Student: The target is an N-acetylmuramoyl-L-alanine amidase family protein from Lactobacillaceae: MDRNDKGIAVTGKQEINGQTYYFNADGKQVKNDFKELPDGSWLYLNDKGIAVTGKQEINGQTYYFNADGKQVKENIVKNPNGTINYYEGKNGRMLKNDFGELPNGSWVYLDNNGDAVTGEQIIRGKKMCFMSDGIQVKGKSVLGSDGKYHYYDANSGVELS

The starting minibinder is: MEVLDDDEFAKRMFSDARKELAEAGLSTADEDSKKLALAKIKEIMGEEAFDPEDFEEKIDALQ

The predicted pose of the binder on its target:
Amino acid sequence: MDRNDKGIAVTGKQEINGQTYYFNADGKQVKNDFKELPDGSWLYLNDKGIAVTGKQEINGQTYYFNADGKQVKENIVKNPNGTINYYEGKNGRMLKNDFGELPNGSWVYLDNNGDAVTGEQIIRGKKMCFMSDGIQVKGKSVLGSDGKYHYYDANSGVELS
Amino acid sequence: MEVLDDDEFAKRMFSDARKELAEAGLSTADEDSKKLALAKIKEIMGEEAFDPEDFEEKIDALQ
């Protein structure tokens, strides 16, 4: 059981020398595990008990943690190389080959590498279009690269021509 | 690739329709250009998505 310099058991989230740690109510340090904070956000504590940041591979799944250690869920992250990944709302896992919905109701599509697509696309046999930030075009017309106008359905985002 | 809101789309389709009529040696009167523009918008958007009253109003506002 870890204690402060007054002999009081430390519990919860603790900042020590610029690193974030977590202690359960029994005073035991959390390691190699996810931990929900009181505000409903999540940390992952590595094998040294340190809250991870950035893109992480954990048990064969890819996750993302903000600089404060809080897990990204139901949202996109723009990587330094310009690619965009989406982490789903339930577990925060990086999606691949699927649609991801953002909190504002917009959508992205993740390719086989987990990268959001842009431009004109054929996905599952359907014509769709994505802006340069990965956001799907819905309910709008597009002047395409072919010099022709294309309309993408307001609900499905599919060109039904 | 250029994403257009409906006001800009209507404006361009009206302009394109007038140009097409002129190139064909046909009347470019506002009613003729509007009729062709609405037909092309309907073809692009499809019957279910195309609201003729909305697009007619948008084109009329250009005149």
């Amino acid at each position: 059981m870890d204690r402060n310099d007054k002999g009081i058991a430390v519990t919860g989230k603790q900042e020590i020398n610029g690193q974030t740690y977590y202690f359960n109510a029994d005073g035991k340090q959390v390691k190699n595990d996810f931990k929900e904070l009181p505000d409903g956000s999540w940390l992952y504590l590595n094998d040294k008990g340190i809250a991870v940041t950035g893109k992480q591979e954990i048990n064969g799944q890819t996750y993302y943690f903000n600089a404060d250690g809080k897990q990204v869920k139901e949202n996109i992250v723009k990587n330094p190389n310009g690619t965009i990944n989406y982490y789903e709302g339930k577990n925060g896992r990086m999606l691949k080959n699927d649609f991801g919905e953002l909190p504002n109701g917009s959508w992205v599509y993740l390719d086989n590498n987990g990268d959001a697509v842009t431009g004109e696309q054929i996905i599952r046999g359907k014509k769709m279009c994505f802006m340069s930030d990965g956001i799907q075009v819905k309910g709008k017309s597009v002047l395409g690269s072919d010099g022709k106008y294309h309309y993408y359905d307001a609900n499905s985002g599919v060109e039904l021509s | 690739m250029e994403v257009l809101d409906d006001d800009e789309f209507a404006k361009r389709m009206f302009s394109d329709a007038r140009k097409e009529l002129a190139e064909a040696g046909l009347s470019t009167a506002d009613e003729d250009s509007k009729k062709l523009a609405l037909a092309k918008i309907k073809e692009i958007m499809g019957e279910e998505a195309f609201d003729p009253e909305d697009f007619e109003e948008k084109i009329d506002a250009l005149q």

Tutor: Every structure and binding outcome discussed here comes from a computational prediction, not a measurement.

Student: What does the binder mutation E2->D do?

Tutor: E2 sits in the binder's short strand, where its backbone hydrogen-bonds to the backbone of target L143. The mutation is expected to reduce affinity sharply, and the variant has no reliable placement on the target. Aspartate keeps the charge but is shorter and less suited to strands, which may weaken the pairing.

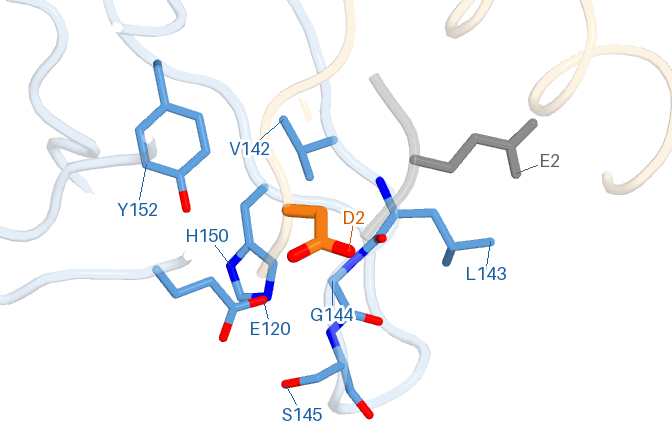
E2->D is overlaid on the earlier pose near target V142, L143 and H150, with the old side chain gray, the new one orange and target residues blue. The close-ups each come from a single predicted structure, whose polar contacts are dashed; the text counts only contacts that most of the models share.

Student: What about F9->Y, in the binder's first helix?

Tutor: F9 rests against target S141 and Y149. Predicted affinity falls steeply, and the binding arrangement becomes uncertain. Tyrosine adds only a hydroxyl, so the site may lack room for it or a partner to bond with. The starting design remains the template on which mutations are made.

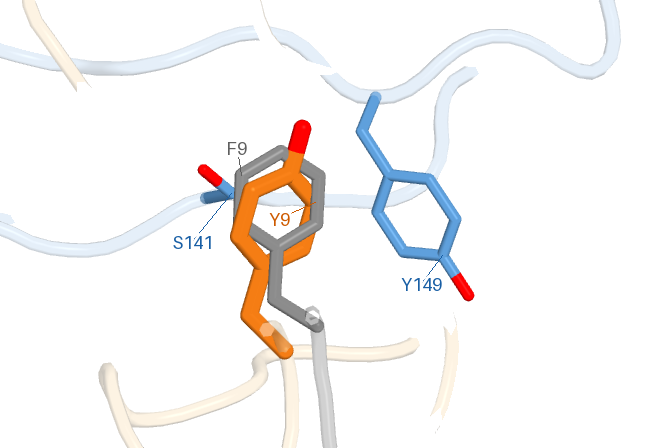
F9->Y is shown with target S141 and Y149.

Student: And F9->L?

Tutor: This replaces the ring touching target S141 and Y149 with a smaller, branched hydrocarbon. It is expected to enhance affinity, and the variant becomes the template. L9 keeps the S141 contact and loses Y149, while binder M1 gains target M131 and binder V3 gains target V142. A smaller nonpolar side chain may let the neighboring strand settle more snugly.

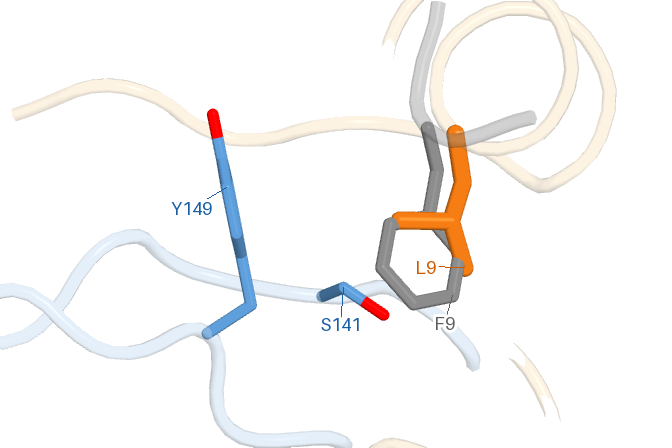
F9->L is shown with target S141 and Y149.

Student: How does A49->G fare?

Tutor: A49 lies in a binder loop and leans on target Y151. A large loss of affinity is expected, with no well-defined complex. Glycine removes the methyl group facing the ring and makes the loop more flexible, and either effect could be responsible.

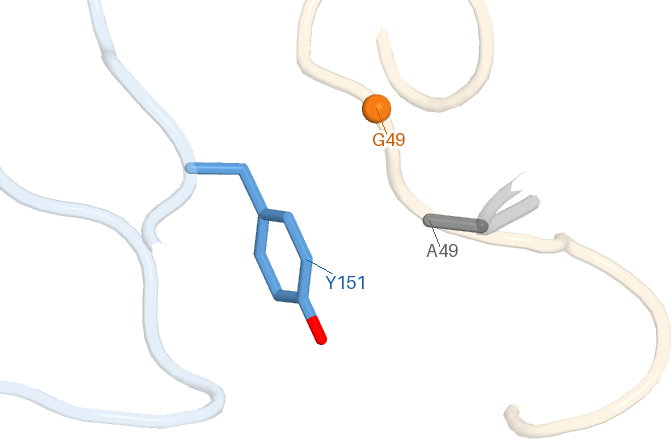
A49->G is overlaid on the template's pose beside target Y151.

Student: What happens with R12->M?

Tutor: In the template, R12 of the first helix lies against target Y149. Methionine is expected to reduce affinity greatly, leaving the binder's position unresolved. It offers a long side chain without a charge, so nonpolar bulk is apparently not enough. A positive group may help, since cations can interact favorably with aromatic rings.

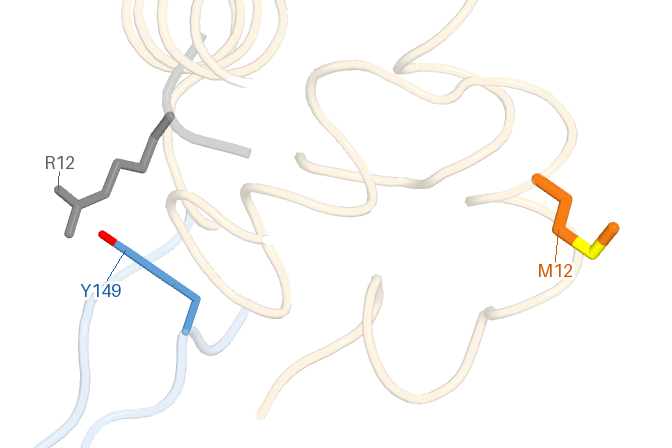
R12->M is overlaid on the template's pose beside target Y149.

Student: What does L9->R do?

Tutor: L9 contacts target S141. With arginine, expected affinity drops a long way and no dependable pose emerges. A long, charged side chain probably suits this nonpolar packing role poorly, and the nearby target K140 could repel it.

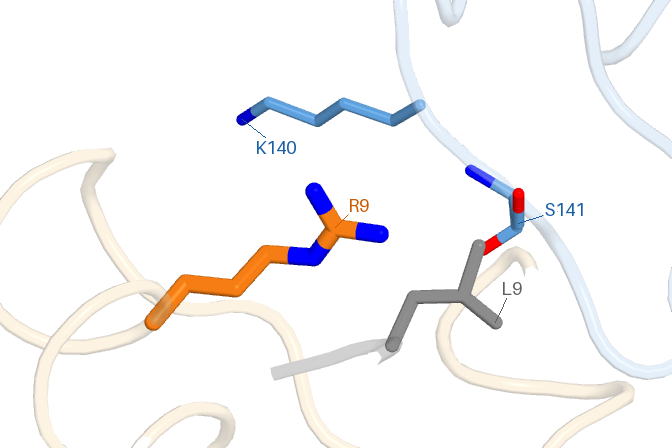
L9->R is overlaid on the template's pose near target K140 and S141.

Student: How about L4->T, in the binder's strand?

Tutor: L4 forms a backbone hydrogen bond with target S141 and lays its side chain against target Y149. The variant is predicted to bind far more weakly, without a settled orientation. Threonine generally suits strands and could make the same backbone bond, so the likelier problem is that it is too short and polar to cover the ring.

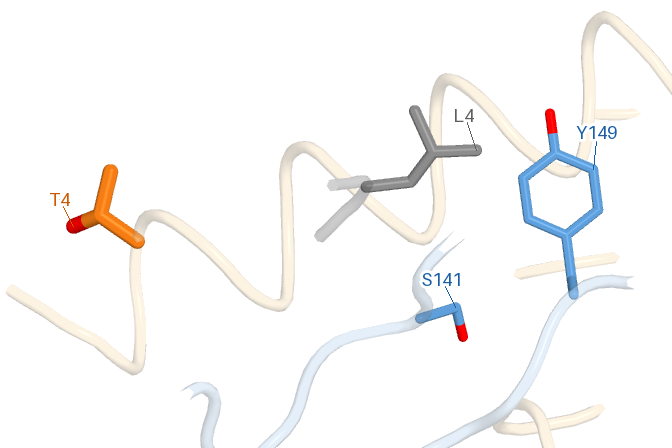
L4->T is overlaid on the template's pose with target S141 and Y149.

Student: Next door, what about V3->A?

Tutor: V3 nestles against target K140 and V142. Alanine is expected to reduce affinity heavily, and the docking becomes unreliable. Removing two methyl groups probably costs both nonpolar contact and valine's strong preference for a strand.

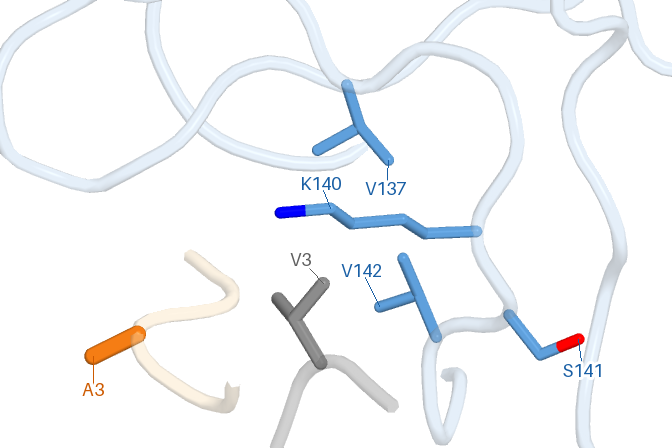
V3->A is overlaid on the template's pose near target V137, K140 and V142.

Student: And V3->S?

Tutor: Here a small polar residue replaces the valine touching target K140 and V142. Again the prediction is much weaker binding with no clear placement. A hydroxyl seems unable to substitute for packing against V142 and the hydrocarbon stem of K140.

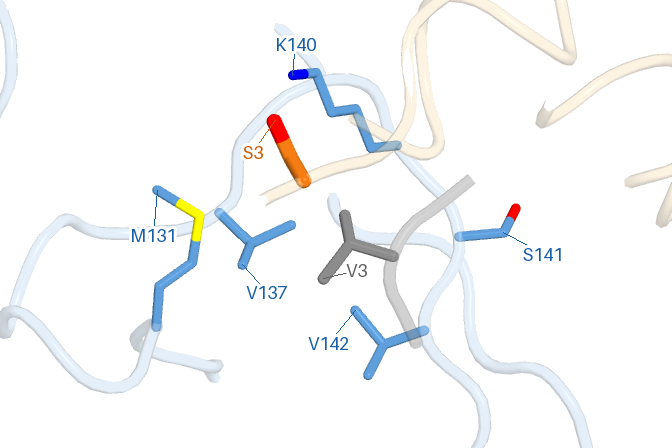
V3->S is overlaid on the template's pose near target M131, K140 and V142.

Student: What does M1->S do at the binder's tip?

Tutor: M1 precedes the strand and touches target C129, M131 and V142. The mutation is expected to reduce affinity substantially, and the model cannot place the binder with confidence. Those three residues form a nonpolar patch that methionine can spread across, whereas serine is probably too small and polar.

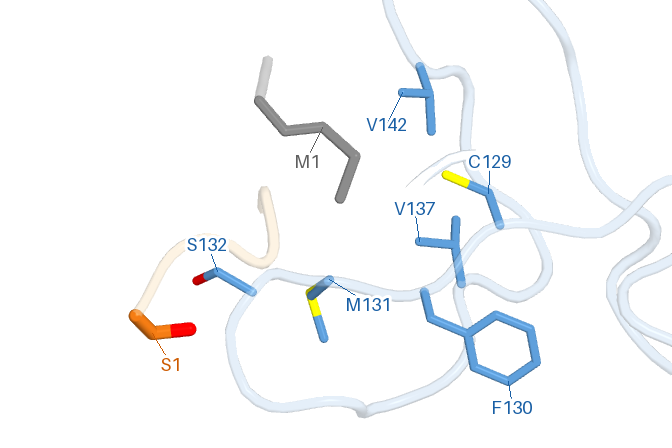
M1->S is overlaid on the template's pose near target C129, M131 and V142.

Student: What about E2->R?

Tutor: In the current template, E2 pairs with the backbone of target L143 and also hydrogen-bonds to target Y149. Reversing the charge brings a major predicted loss of affinity and an uncertain pose. Arginine cannot accept a hydrogen bond as a carboxylate does. Since aspartate also fares badly, the position may need both glutamate's acidic group and its reach.

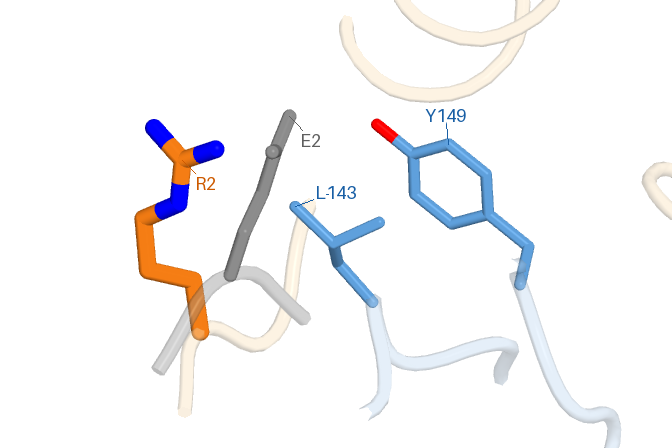
E2->R is shown with target L143 and Y149.

Student: How does V3->Q compare with the template?

Tutor: This puts a longer, amide-tipped side chain where valine meets target K140 and V142. Affinity is expected to be far lower, and no convincing complex forms. With alanine, serine and glutamine all disfavored, the likely requirement is a nonpolar, branched side chain of adequate size.

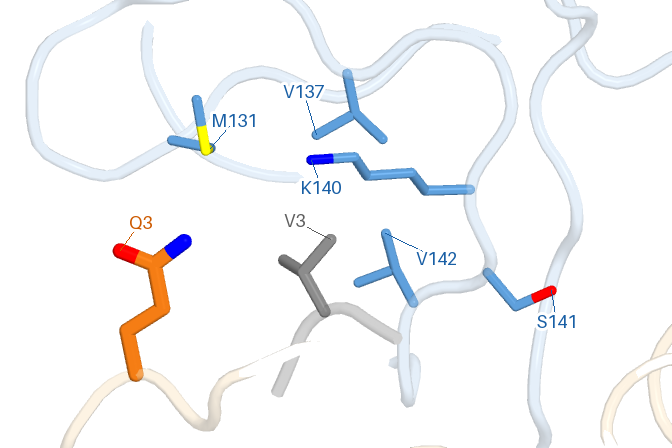
V3->Q is overlaid on the template's pose near target V137, K140 and V142.

Student: What happens with S33->V, in the binder's second helix?

Tutor: S33 makes no consistent contact with the target. The mutation is expected to enhance affinity, so this variant, which also carries F9->L, is the new template. V33 has no lasting target contact either, so the contacts do not explain the gain. An effect on the binder's own packing is possible, but that is a guess.

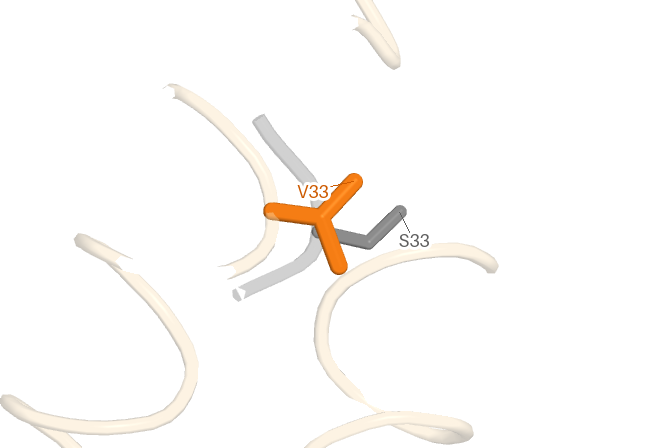
S33->V is shown with no target residue close enough to draw.

Student: And R12->K?

Tutor: In this template, R12 both rests on target Y149 and hydrogen-bonds to it. Lysine is expected to leave affinity about the same, so the template keeps arginine. K12 retains the packing but loses the hydrogen bond. Set beside the methionine result, this suggests that a long, positively charged side chain matters more than that particular bond.

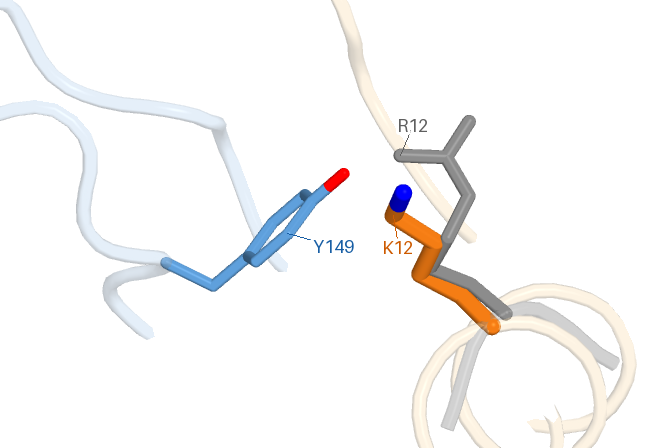
R12->K is shown with target Y149.

Student: What does P52->E do?

Tutor: P52, in the binder's third helix, has no regular partner on the target. Predicted affinity hardly moves, and the mutation is not carried forward. E52 also stays clear of the interface, which is probably why so different a side chain is tolerated.

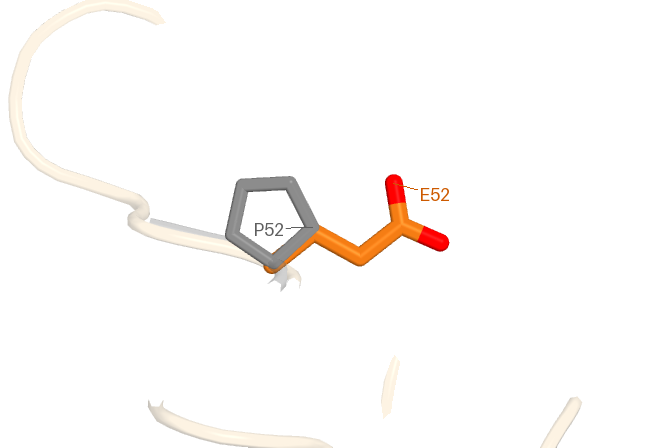
P52->E is shown with no target residue near enough to include.

Student: How about R18->K?

Tutor: R18 belongs to the first helix and does not steadily touch the target. No real change in affinity is expected, and the template stays as it is. K18 likewise makes no persistent contact, and it preserves the charge, so there is presumably little to disturb.

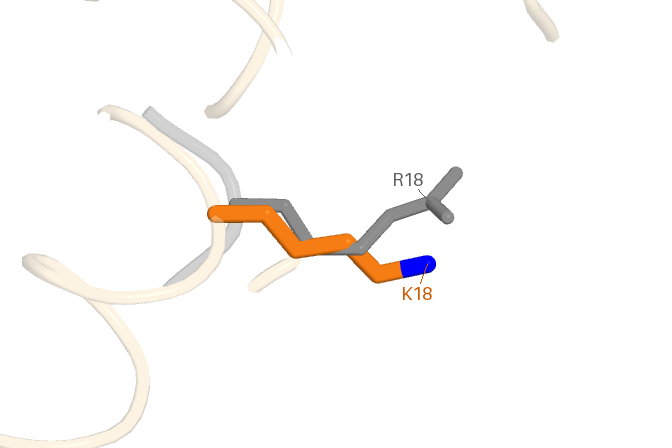
R18->K is shown without target residues, as none lies close enough.

Student: What about L9->N?

Tutor: L9 still sits against target S141. Asparagine is expected to reduce affinity severely, with no trustworthy binding geometry. It is close to leucine in size but polar. Together with tyrosine and arginine, it suggests that this position needs a wholly nonpolar side chain.

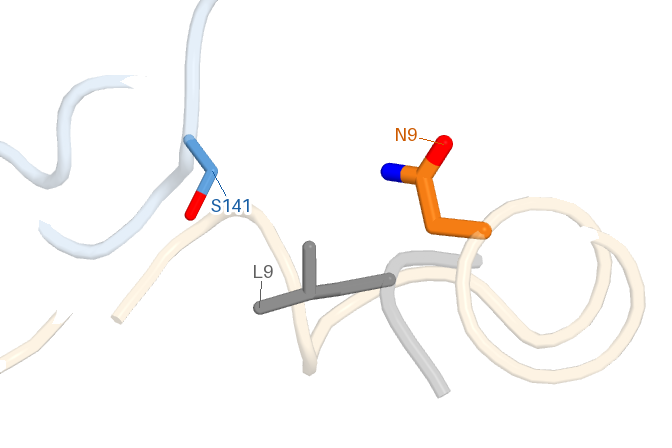
L9->N is overlaid on the template's pose beside target S141.

Student: Which design comes out best overall?

Tutor: The one carrying F9->L/S33->V, which has a confidently modelled interface and is expected to bind far better than the starting design: MEVLDDDELAKRMFSDARKELAEAGLSTADEDVKKLALAKIKEIMGEEAFDPEDFEEKIDALQ

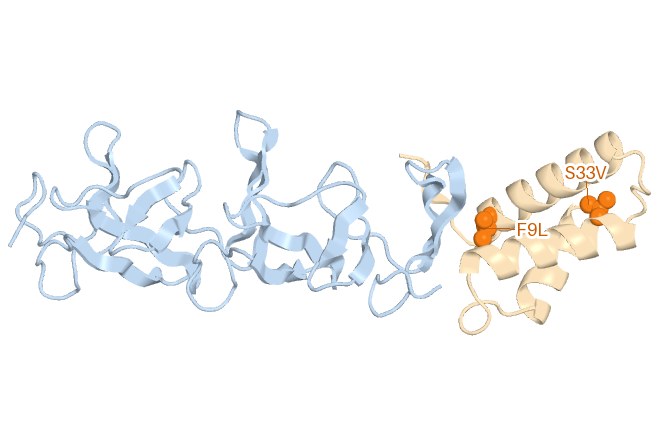
The final complex shows the target in pale blue and the binder in pale orange, with side chains that differ from the start as orange spheres.

Student: So what does this target want from a binder?

Tutor: The predictions favor a short strand whose backbone pairs with target L143 and S141, through binder positions 2 and 4. Along that stretch, they favor a long nonpolar residue at position 1 for target C129, M131 and V142, and valine at 3 for target K140 and V142. Glutamate at 2 and leucine at 4 both engage target Y149.

The first helix adds to that cluster around Y149 with M13 and a long, positive side chain at 12, either arginine or lysine. At position 9, against target S141, leucine is preferred to phenylalanine. Farther along, binder I44 touches target Y149 and makes a backbone hydrogen bond to target S161, while binder M45 and A49 cover target Y151. Positions 13, 44 and 45 are not varied, so their preferences remain open. Away from the interface, valine is favored over serine at 33, and positions 18 and 52 tolerate the mutations tried.

The predictions argue against polar groups at 9, smaller or polar replacements at 1, 3 and 4, shortening or reversing the acid at 2, removing the charge at 12, and glycine at 49.